Researcher: Which surface of the target, a Roadblock/LAMTOR2 domain-containing protein from a Latescibacteria bacterium, does this nanobody cover?

The target sequence is: MEALEKALDILRNEAEAEGSMIVGRDGLTLSQVGAIGDVESIGALASNSLRSPQSLGEQLGNGGLVQVLMQFERGVVVVEPLTEDYVLVMVAGEDANIGMMRYALRKHKVDLIEALT

The starting nanobody is: EVQLVESGGGQVETGGSLRLSCQASGSIDRIIFTAWFRQRPGKEREFVATISNRSGSITYGSSVKGRFTISRDNAKSTVYLQMNSLKPEDTAVYYCYAGMSGSDSWGQGTQVTVSS

Predicted structure:
């Protein structure tokens, strides 16, 4: 728990994200750091956002979903499966640096997965 | 369990350098990442630097980036923090931290004092 939260916060800061969380596919929020807002609603919506992209990838024969990046007029949300049971959600505002977010995520993913298992 | 022992703290003038060491013992193969945190007078502990024991990836806190360097010597099970261009604001107790699945470990801390 402590190590997972610290790894998540280190990732958030390097990504310059406003908030990050790890959510179970069962809807349980395992860890959160920073400013996310309504954690339960956002976690559920973000977790559910993986359904259509996964189906699209299966239809195209592209294998497993790696990441969903959603760019909005005033923000960015990244949702990434970490394990079969957990997903990472990272939220950033208008000044999001998508390249930095993706770089930080790739850099820290292994440590997050290890902390979960 | 993992035990961490810091050393290398002390007093130094502004602009000076110090090198901290954190030696790990016990179940060290369980360590996912090793980090330095510090607690400045009257403040909460804050992140300084981390190095992944898996990938070797390094991340610094914004206040120390460019001045501090974290490194690891696997043969000695030791993580170092080279602190250059020290400022009075770097005065703190520096703690070594090891993150593991489901647990963590802290060292006892070593005092760094930077005088004007």
């Amino acid at each position: 728990m402590e190590a997972l939260e610290k790894a998540l916060d280190i990732l958030r800061n390097e990504a310059e994200a406003e908030g990050s969380m790890i959510v179970g596919r069962d809807g349980l929020t395992l860890s959160q750091v920073g400013a996310i807002g309504d954690v339960e609603s956002i976690g559920a919506l973000a977790s559910n956002s993986l359904r259509s992209p996964q189906s699209l990838g299966e239809q195209l024969g592209n294998g497993g979903l790696v990441q969903v990046l959603m760019q909005f007029e005033r923000g960015v949300v990244v949702v990434e499966p970490l394990t079969e049971d957990y997903v990472l959600v990272m939220v950033a505002g208008e000044d999001a640096n998508i390249g930095m977010m993706r770089y930080a995520l790739r850099k820290h993913k292994v440590d997050l997965i290890e902390a979960l298992t | 369990e993992v035990q961490l022992v810091e050393s290398g703290g002390g007093q130094v003038e502004t602009g000076g350098s110090l090198r901290l060491s954190c030696q790990a013992s016990g179940s060290i193969d369980r360590i996912i990442f090793t980090a330095w945190f510090r607690q400045r007078p009257g403040k909460e502990r804050e992140f300084v630097a981390t190095i992944s024991n898996r990938s070797g990836s390094i991340t610094y806190g914004s206040s120390v980036k460019g001045r501090f360097t974290i490194s690891r010597d696997n043969a000695k099970s030791t993580v170092y923090l080279q602190m250059n261009s020290l400022k009075p604001e770097d005065t703190a107790v520096y703690y070594c931290y090891a993150g593991m699945s489901g647990s963590d470990s802290w060292g006892q801390g070593t005092q760094v004092t930077v005088s004007s």

Modeller: It covers a mostly helical patch formed by the two ends of the target chain. One side offers A3, A7 and I10 among the charged E2, K6 and E14; the other offers K107, H108, D111, E114 and A115. Numbering is sequential along each chain, not by an antibody scheme. All structures and binding changes here are computed predictions rather than measurements.

Researcher: What does T59Y, in the binder's CDR2, do?

Modeller: It makes a poorer predicted binder than the starting design. T59 rests against the target's I10 and E14 and hydrogen bonds to its E14, K107 and H108. Tyrosine lies against target N13 and E14 but makes none of those bonds, probably because its ring carries the hydroxyl too far out.

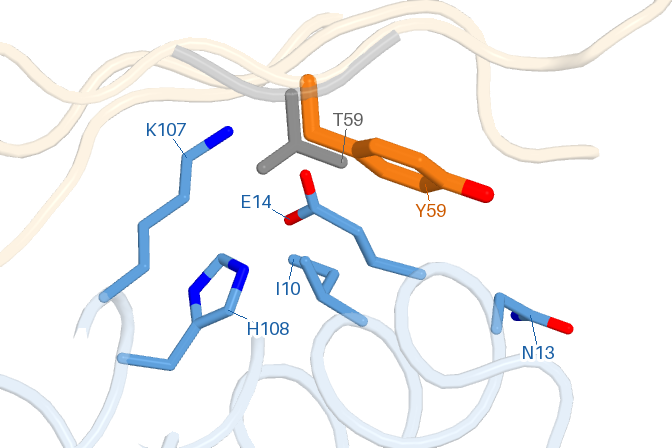
T59Y is shown with the old side chain in gray, the new one in orange, and target I10, N13, E14, K107 and H108 in blue. Dashes in these pictures mark polar contacts in a single prediction; the description keeps to bonds found in a majority of the models.

Researcher: And S103T, in CDR3?

Modeller: Predicted binding is about the same, so the start remains the running best. Serine and threonine both only graze the target's A3, and the added methyl group seems to find little to engage.

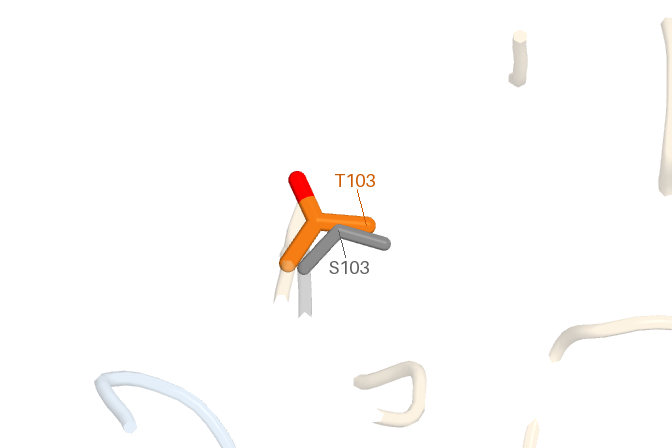
S103T is shown with no target residue near enough to draw.

Researcher: How does D104K, also in CDR3, fare?

Modeller: The modelled interface deteriorates sharply. D104 sits near the target's E2, a like charge, so a positive side chain might seem suitable. Yet the lysine design has no reliable placement on the target, and the contacts don't explain why.

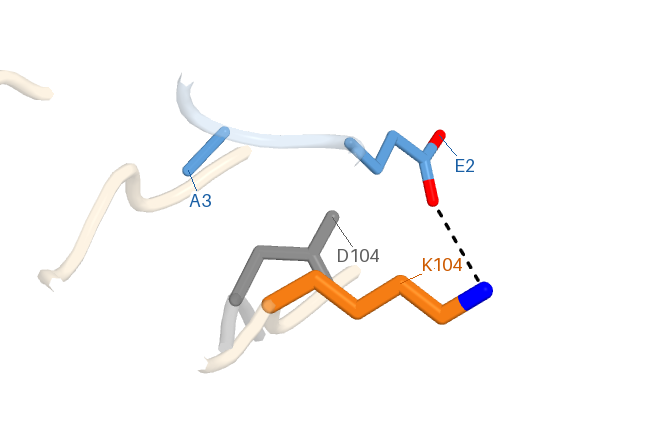
D104K is shown beside target E2 and A3.

Researcher: What about S101F in the same loop?

Modeller: That design is a far poorer predicted binder. S101 nestles against target A115 and hydrogen bonds to the backbone of A115 and T117. With phenylalanine, the binding arrangement is uncertain. The replacement removes the hydroxyl and plausibly adds more bulk than this spot accepts.

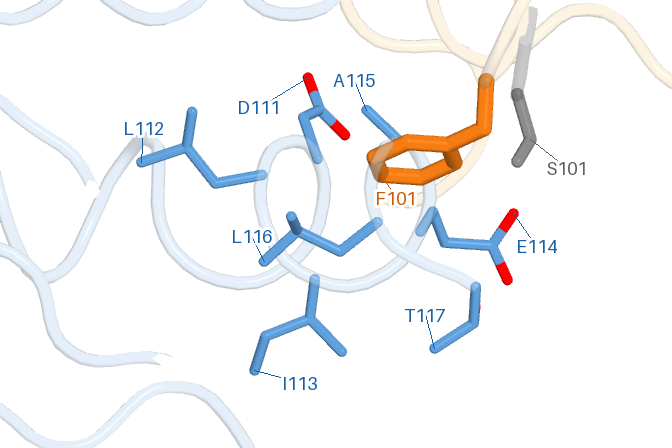
S101F is laid onto the earlier design's pose, beside target residues D111 through T117.

Researcher: What happens with R54Y, in CDR2?

Modeller: The modelled interface deteriorates. R54 lies along the target's E114 and forms a salt bridge with it, whereas tyrosine only brushes that glutamate. The ring appears to give up an interaction without supplying another.

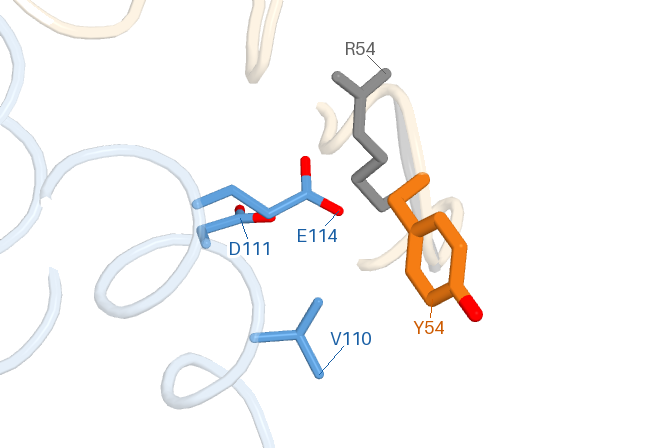
R54Y is shown with target V110, D111 and E114.

Researcher: And S57I, further along CDR2?

Modeller: It is a much poorer predicted binder. S57 sits against the target's K107, and with isoleucine the complex cannot be modelled with confidence. A larger, branched side chain may not fit so near that lysine.

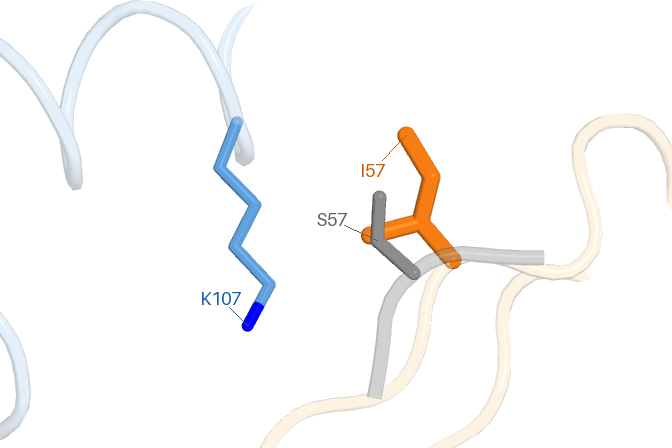
S57I is shown next to target K107.

Researcher: What does S57K give?

Modeller: Here the modelled interface deteriorates severely, and no dependable arrangement replaces serine's contact with target K107. Repulsion between the lysines could contribute, but neutral isoleucine also does badly, so added size or the lost hydroxyl is the likelier shared cause.

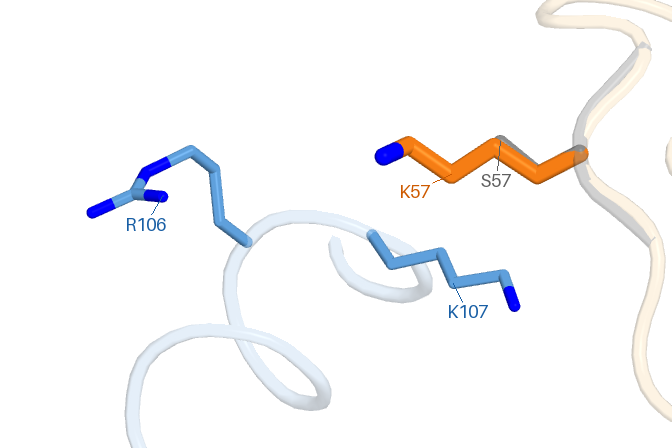
S57K is overlaid on the earlier design's pose, near target R106 and K107.

Researcher: How does T59H compare with the running best?

Modeller: It is a far poorer predicted binder, with no trustworthy position on the target. Histidine can hydrogen bond, but its ring presumably cannot reproduce threonine's compact fit among the target's I10, E14, K107 and H108.

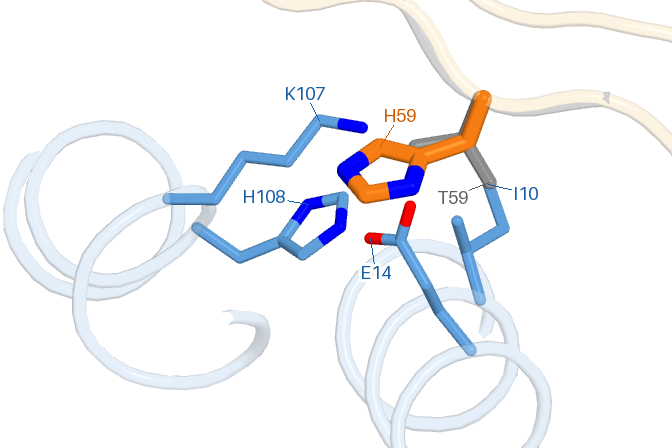
T59H is laid onto the earlier design's pose, among target I10, E14, K107 and H108.

Researcher: What about Y97L, at the start of CDR3?

Modeller: The modelled interface deteriorates greatly. Y97 hydrogen bonds to the backbone of target A3 and leans on target K6. Leucine has neither the hydroxyl nor the flat ring, which may be why its design lacks a well-defined binding position.

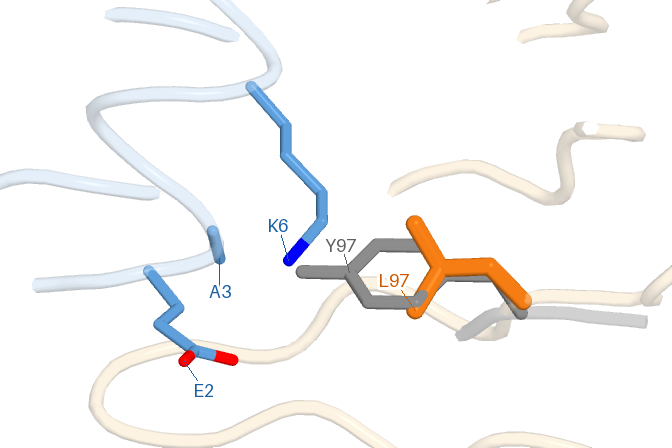
Y97L is shown with target E2, A3 and K6.

Researcher: How does D104Y turn out?

Modeller: This is a much poorer predicted binder. Tyrosine removes the like charge near target E2, touches the target's M1 and E2, and hydrogen bonds to the M1 backbone. Those contacts look favorable and don't account for the result.

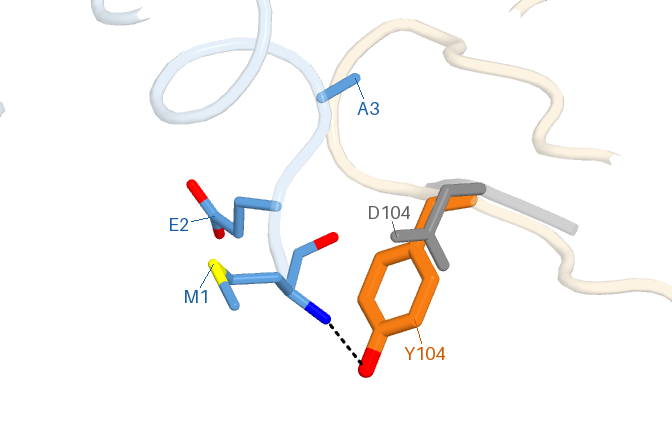
D104Y is shown beside target M1, E2 and A3.

Researcher: What does I32A do in CDR1?

Modeller: The modelled interface deteriorates markedly. I32 fits against the target's D111, E114 and A115, while the alanine design cannot be placed reliably. Even charged residues have carbon atoms for a hydrophobic side chain to cover, and alanine is probably too short to cover them.

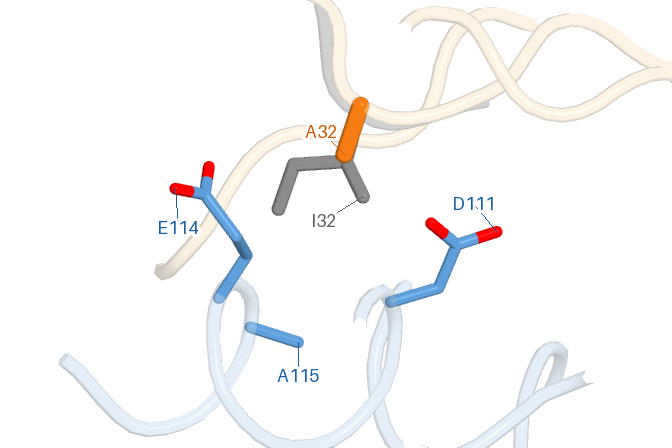
I32A is overlaid on the earlier design's pose, by target D111, E114 and A115.

Researcher: And T59K, back in CDR2?

Modeller: It gives a far poorer predicted binder, whose orientation on the target is unresolved. Lysine could in principle pair with target E14, but threonine's other partners include target K107 and H108. A long, positive side chain probably suits that mixed setting badly.

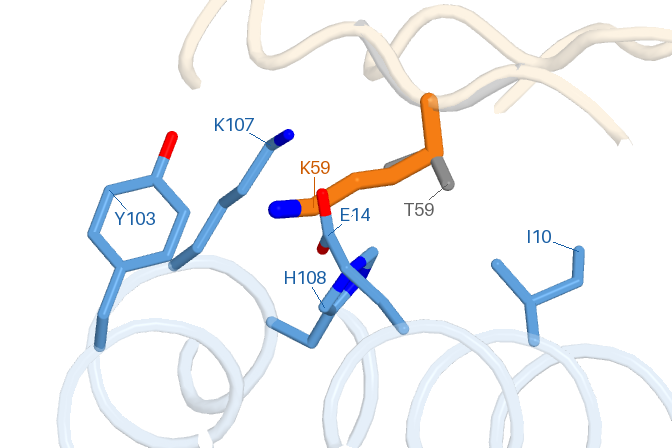
T59K is laid onto the earlier design's pose, with target I10, E14, Y103, K107 and H108.

Researcher: What about the neighboring replacement, I58T?

Modeller: The modelled interface is essentially unchanged, and the running best keeps isoleucine. Both residues hydrogen bond to target K107 through their own backbone, which likely explains why this swap matters so little.

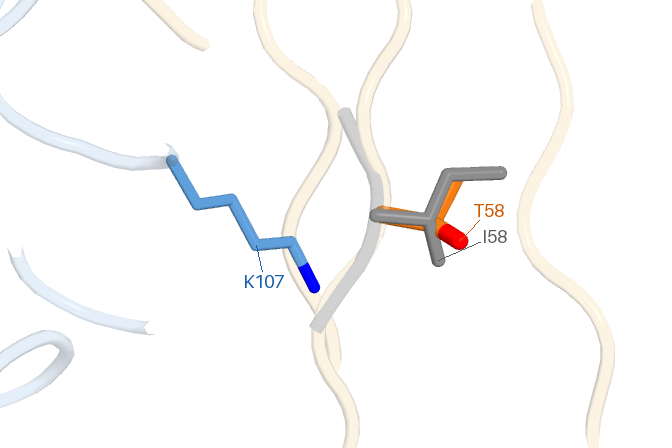
I58T is shown next to target K107.

Researcher: How does S101A fare in CDR3?

Modeller: The design is a poorer predicted binder. Alanine still touches target A115 but loses the hydrogen bonds to the backbone of A115 and T117. This suggests that the hydroxyl matters, and the larger setback with phenylalanine suggests that small size does too.

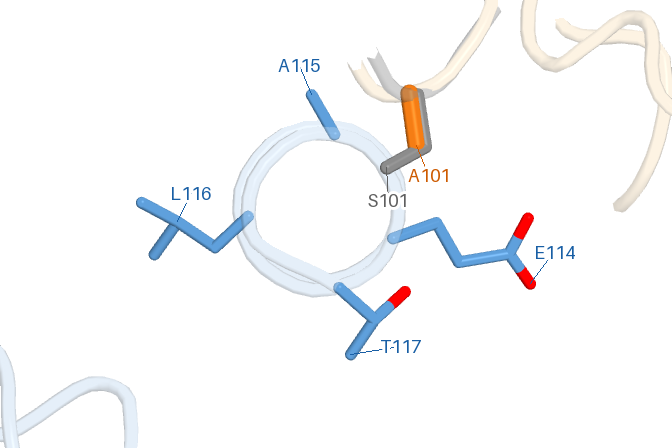
S101A is shown with target E114, A115, L116 and T117.

Researcher: What happens with D104E?

Modeller: The modelled interface improves, and this design becomes the running best. Where aspartate sits near the like charge of target E2, glutamate forms a salt bridge with target K6. Its extra methylene group apparently supplies the reach. A preference for negative charge near K6 would also fit the lysine and tyrosine outcomes.

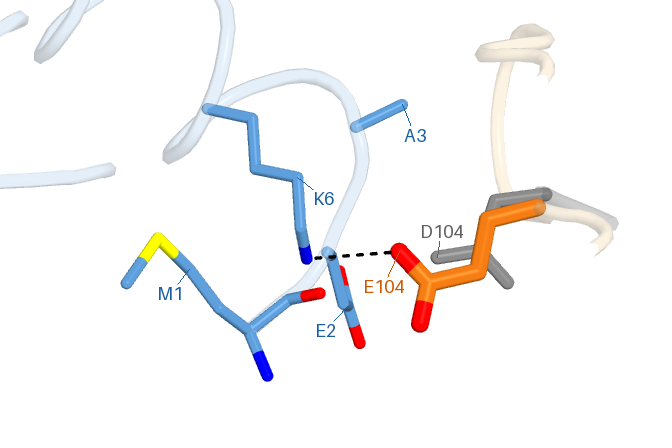
D104E is shown with target M1, E2, A3 and K6.

Researcher: With E104 carried forward, what does Y97V do?

Modeller: It yields a much poorer predicted binder, with no convincing arrangement on the target. Valine cannot make tyrosine's hydrogen bond to the target's A3 backbone and offers less surface to its K6. As with leucine, ring and hydroxyl go together, so their contributions cannot be separated.

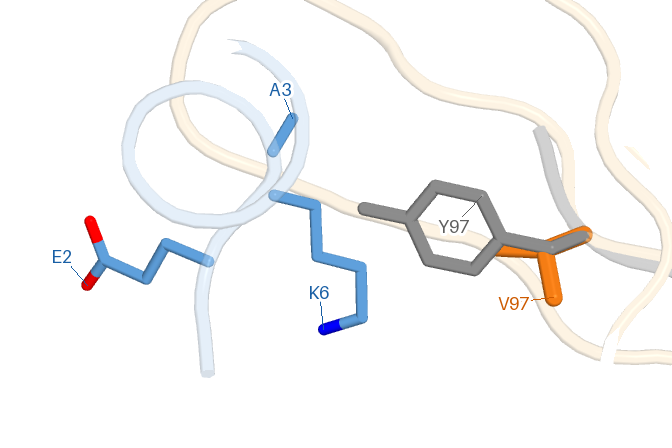
Y97V is overlaid on the earlier design's pose, near target E2, A3 and K6.

Researcher: And T59W on that same running best?

Modeller: The modelled interface deteriorates steeply. In the running best, T59 touches target I10 and E14 and hydrogen bonds to target K107 and H108; with tryptophan, the placement is in doubt. Tyrosine, histidine, lysine and tryptophan all do worse, pointing to a site that suits a small polar residue.

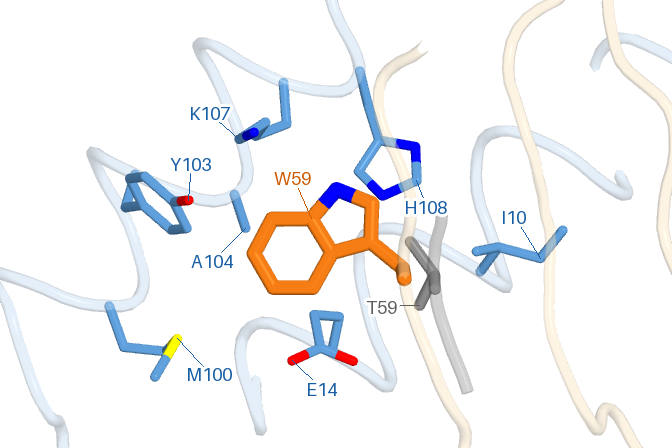
T59W is shown among target residues including I10, E14, K107 and H108.

Researcher: What does R54A give in CDR2?

Modeller: It is a better predicted binder and becomes the running best, with E104 retained. Arginine's contact and salt bridge with target E114 disappear, and alanine settles against target V110. An exposed salt bridge can be worth little once the costs of shedding water and fixing a flexible side chain are paid. A compact hydrophobic contact may outweigh it, whereas tyrosine loses the bridge without gaining that contact.

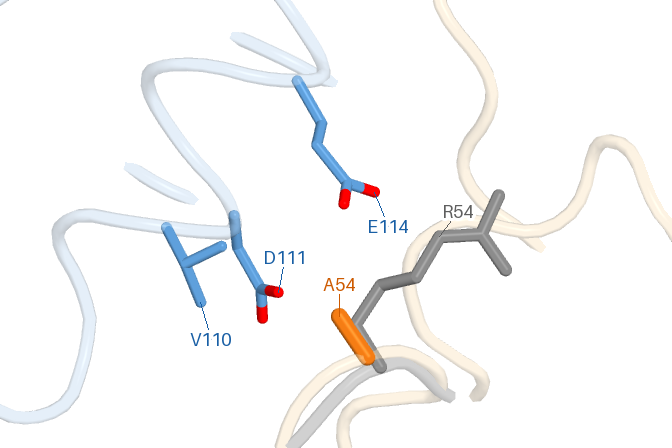
R54A is shown with target V110, D111 and E114.

Researcher: Which design is best overall?

Modeller: The one carrying D104E and R54A. It is a far better predicted binder than the start, and its interface is modelled with confidence.

Its sequence is: EVQLVESGGGQVETGGSLRLSCQASGSIDRIIFTAWFRQRPGKEREFVATISNASGSITYGSSVKGRFTISRDNAKSTVYLQMNSLKPEDTAVYYCYAGMSGSESWGQGTQVTVSS

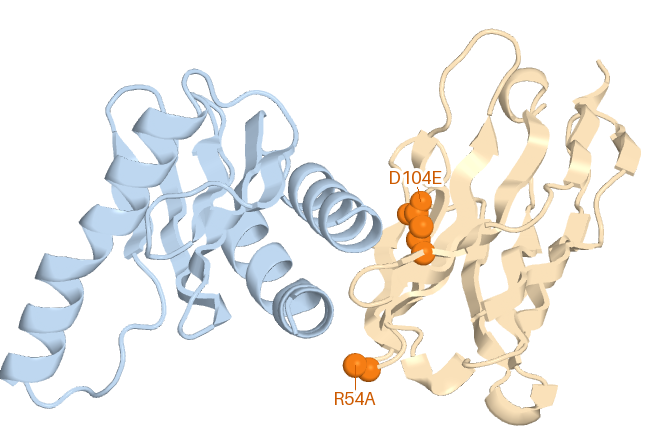
The whole final complex is shown with the target in pale blue, the binder in pale orange, and the side chains from R54A and D104E as orange spheres.

Researcher: What does this target want from a binder?

Modeller: Along the target's first helix, the predictions favor aromatic cover with a well-placed acid. The binder's F37, Y97 and W106 surround target K6, while its E104 pairs with that lysine's charge and its Y97 bonds to the target backbone. Binder F33 covers target A7, and binder F47 and T50 cover target I10, though no replacement tests those positions, F37 or W106.

Toward the target's other end, they favor hydrophobic bulk at binder I32 and small side chains elsewhere. These are the binder's A54 against target V110, its S57 against target K107, and its hydroxyl-bearing T59 and S101, bonded respectively to target K107 and H108 and to the target's A115 backbone. Binder S52, also untested, bonds to target D111. Binder positions 58 and 103 tolerate threonine without gain.

The predictions argue against large side chains at binder positions 57, 59 and 101, against tyrosine at 54, and against shrinking I32, removing the S101 hydroxyl or making Y97 aliphatic. At 104 they disfavor lysine and tyrosine, and favor an acid long enough to reach the target's K6.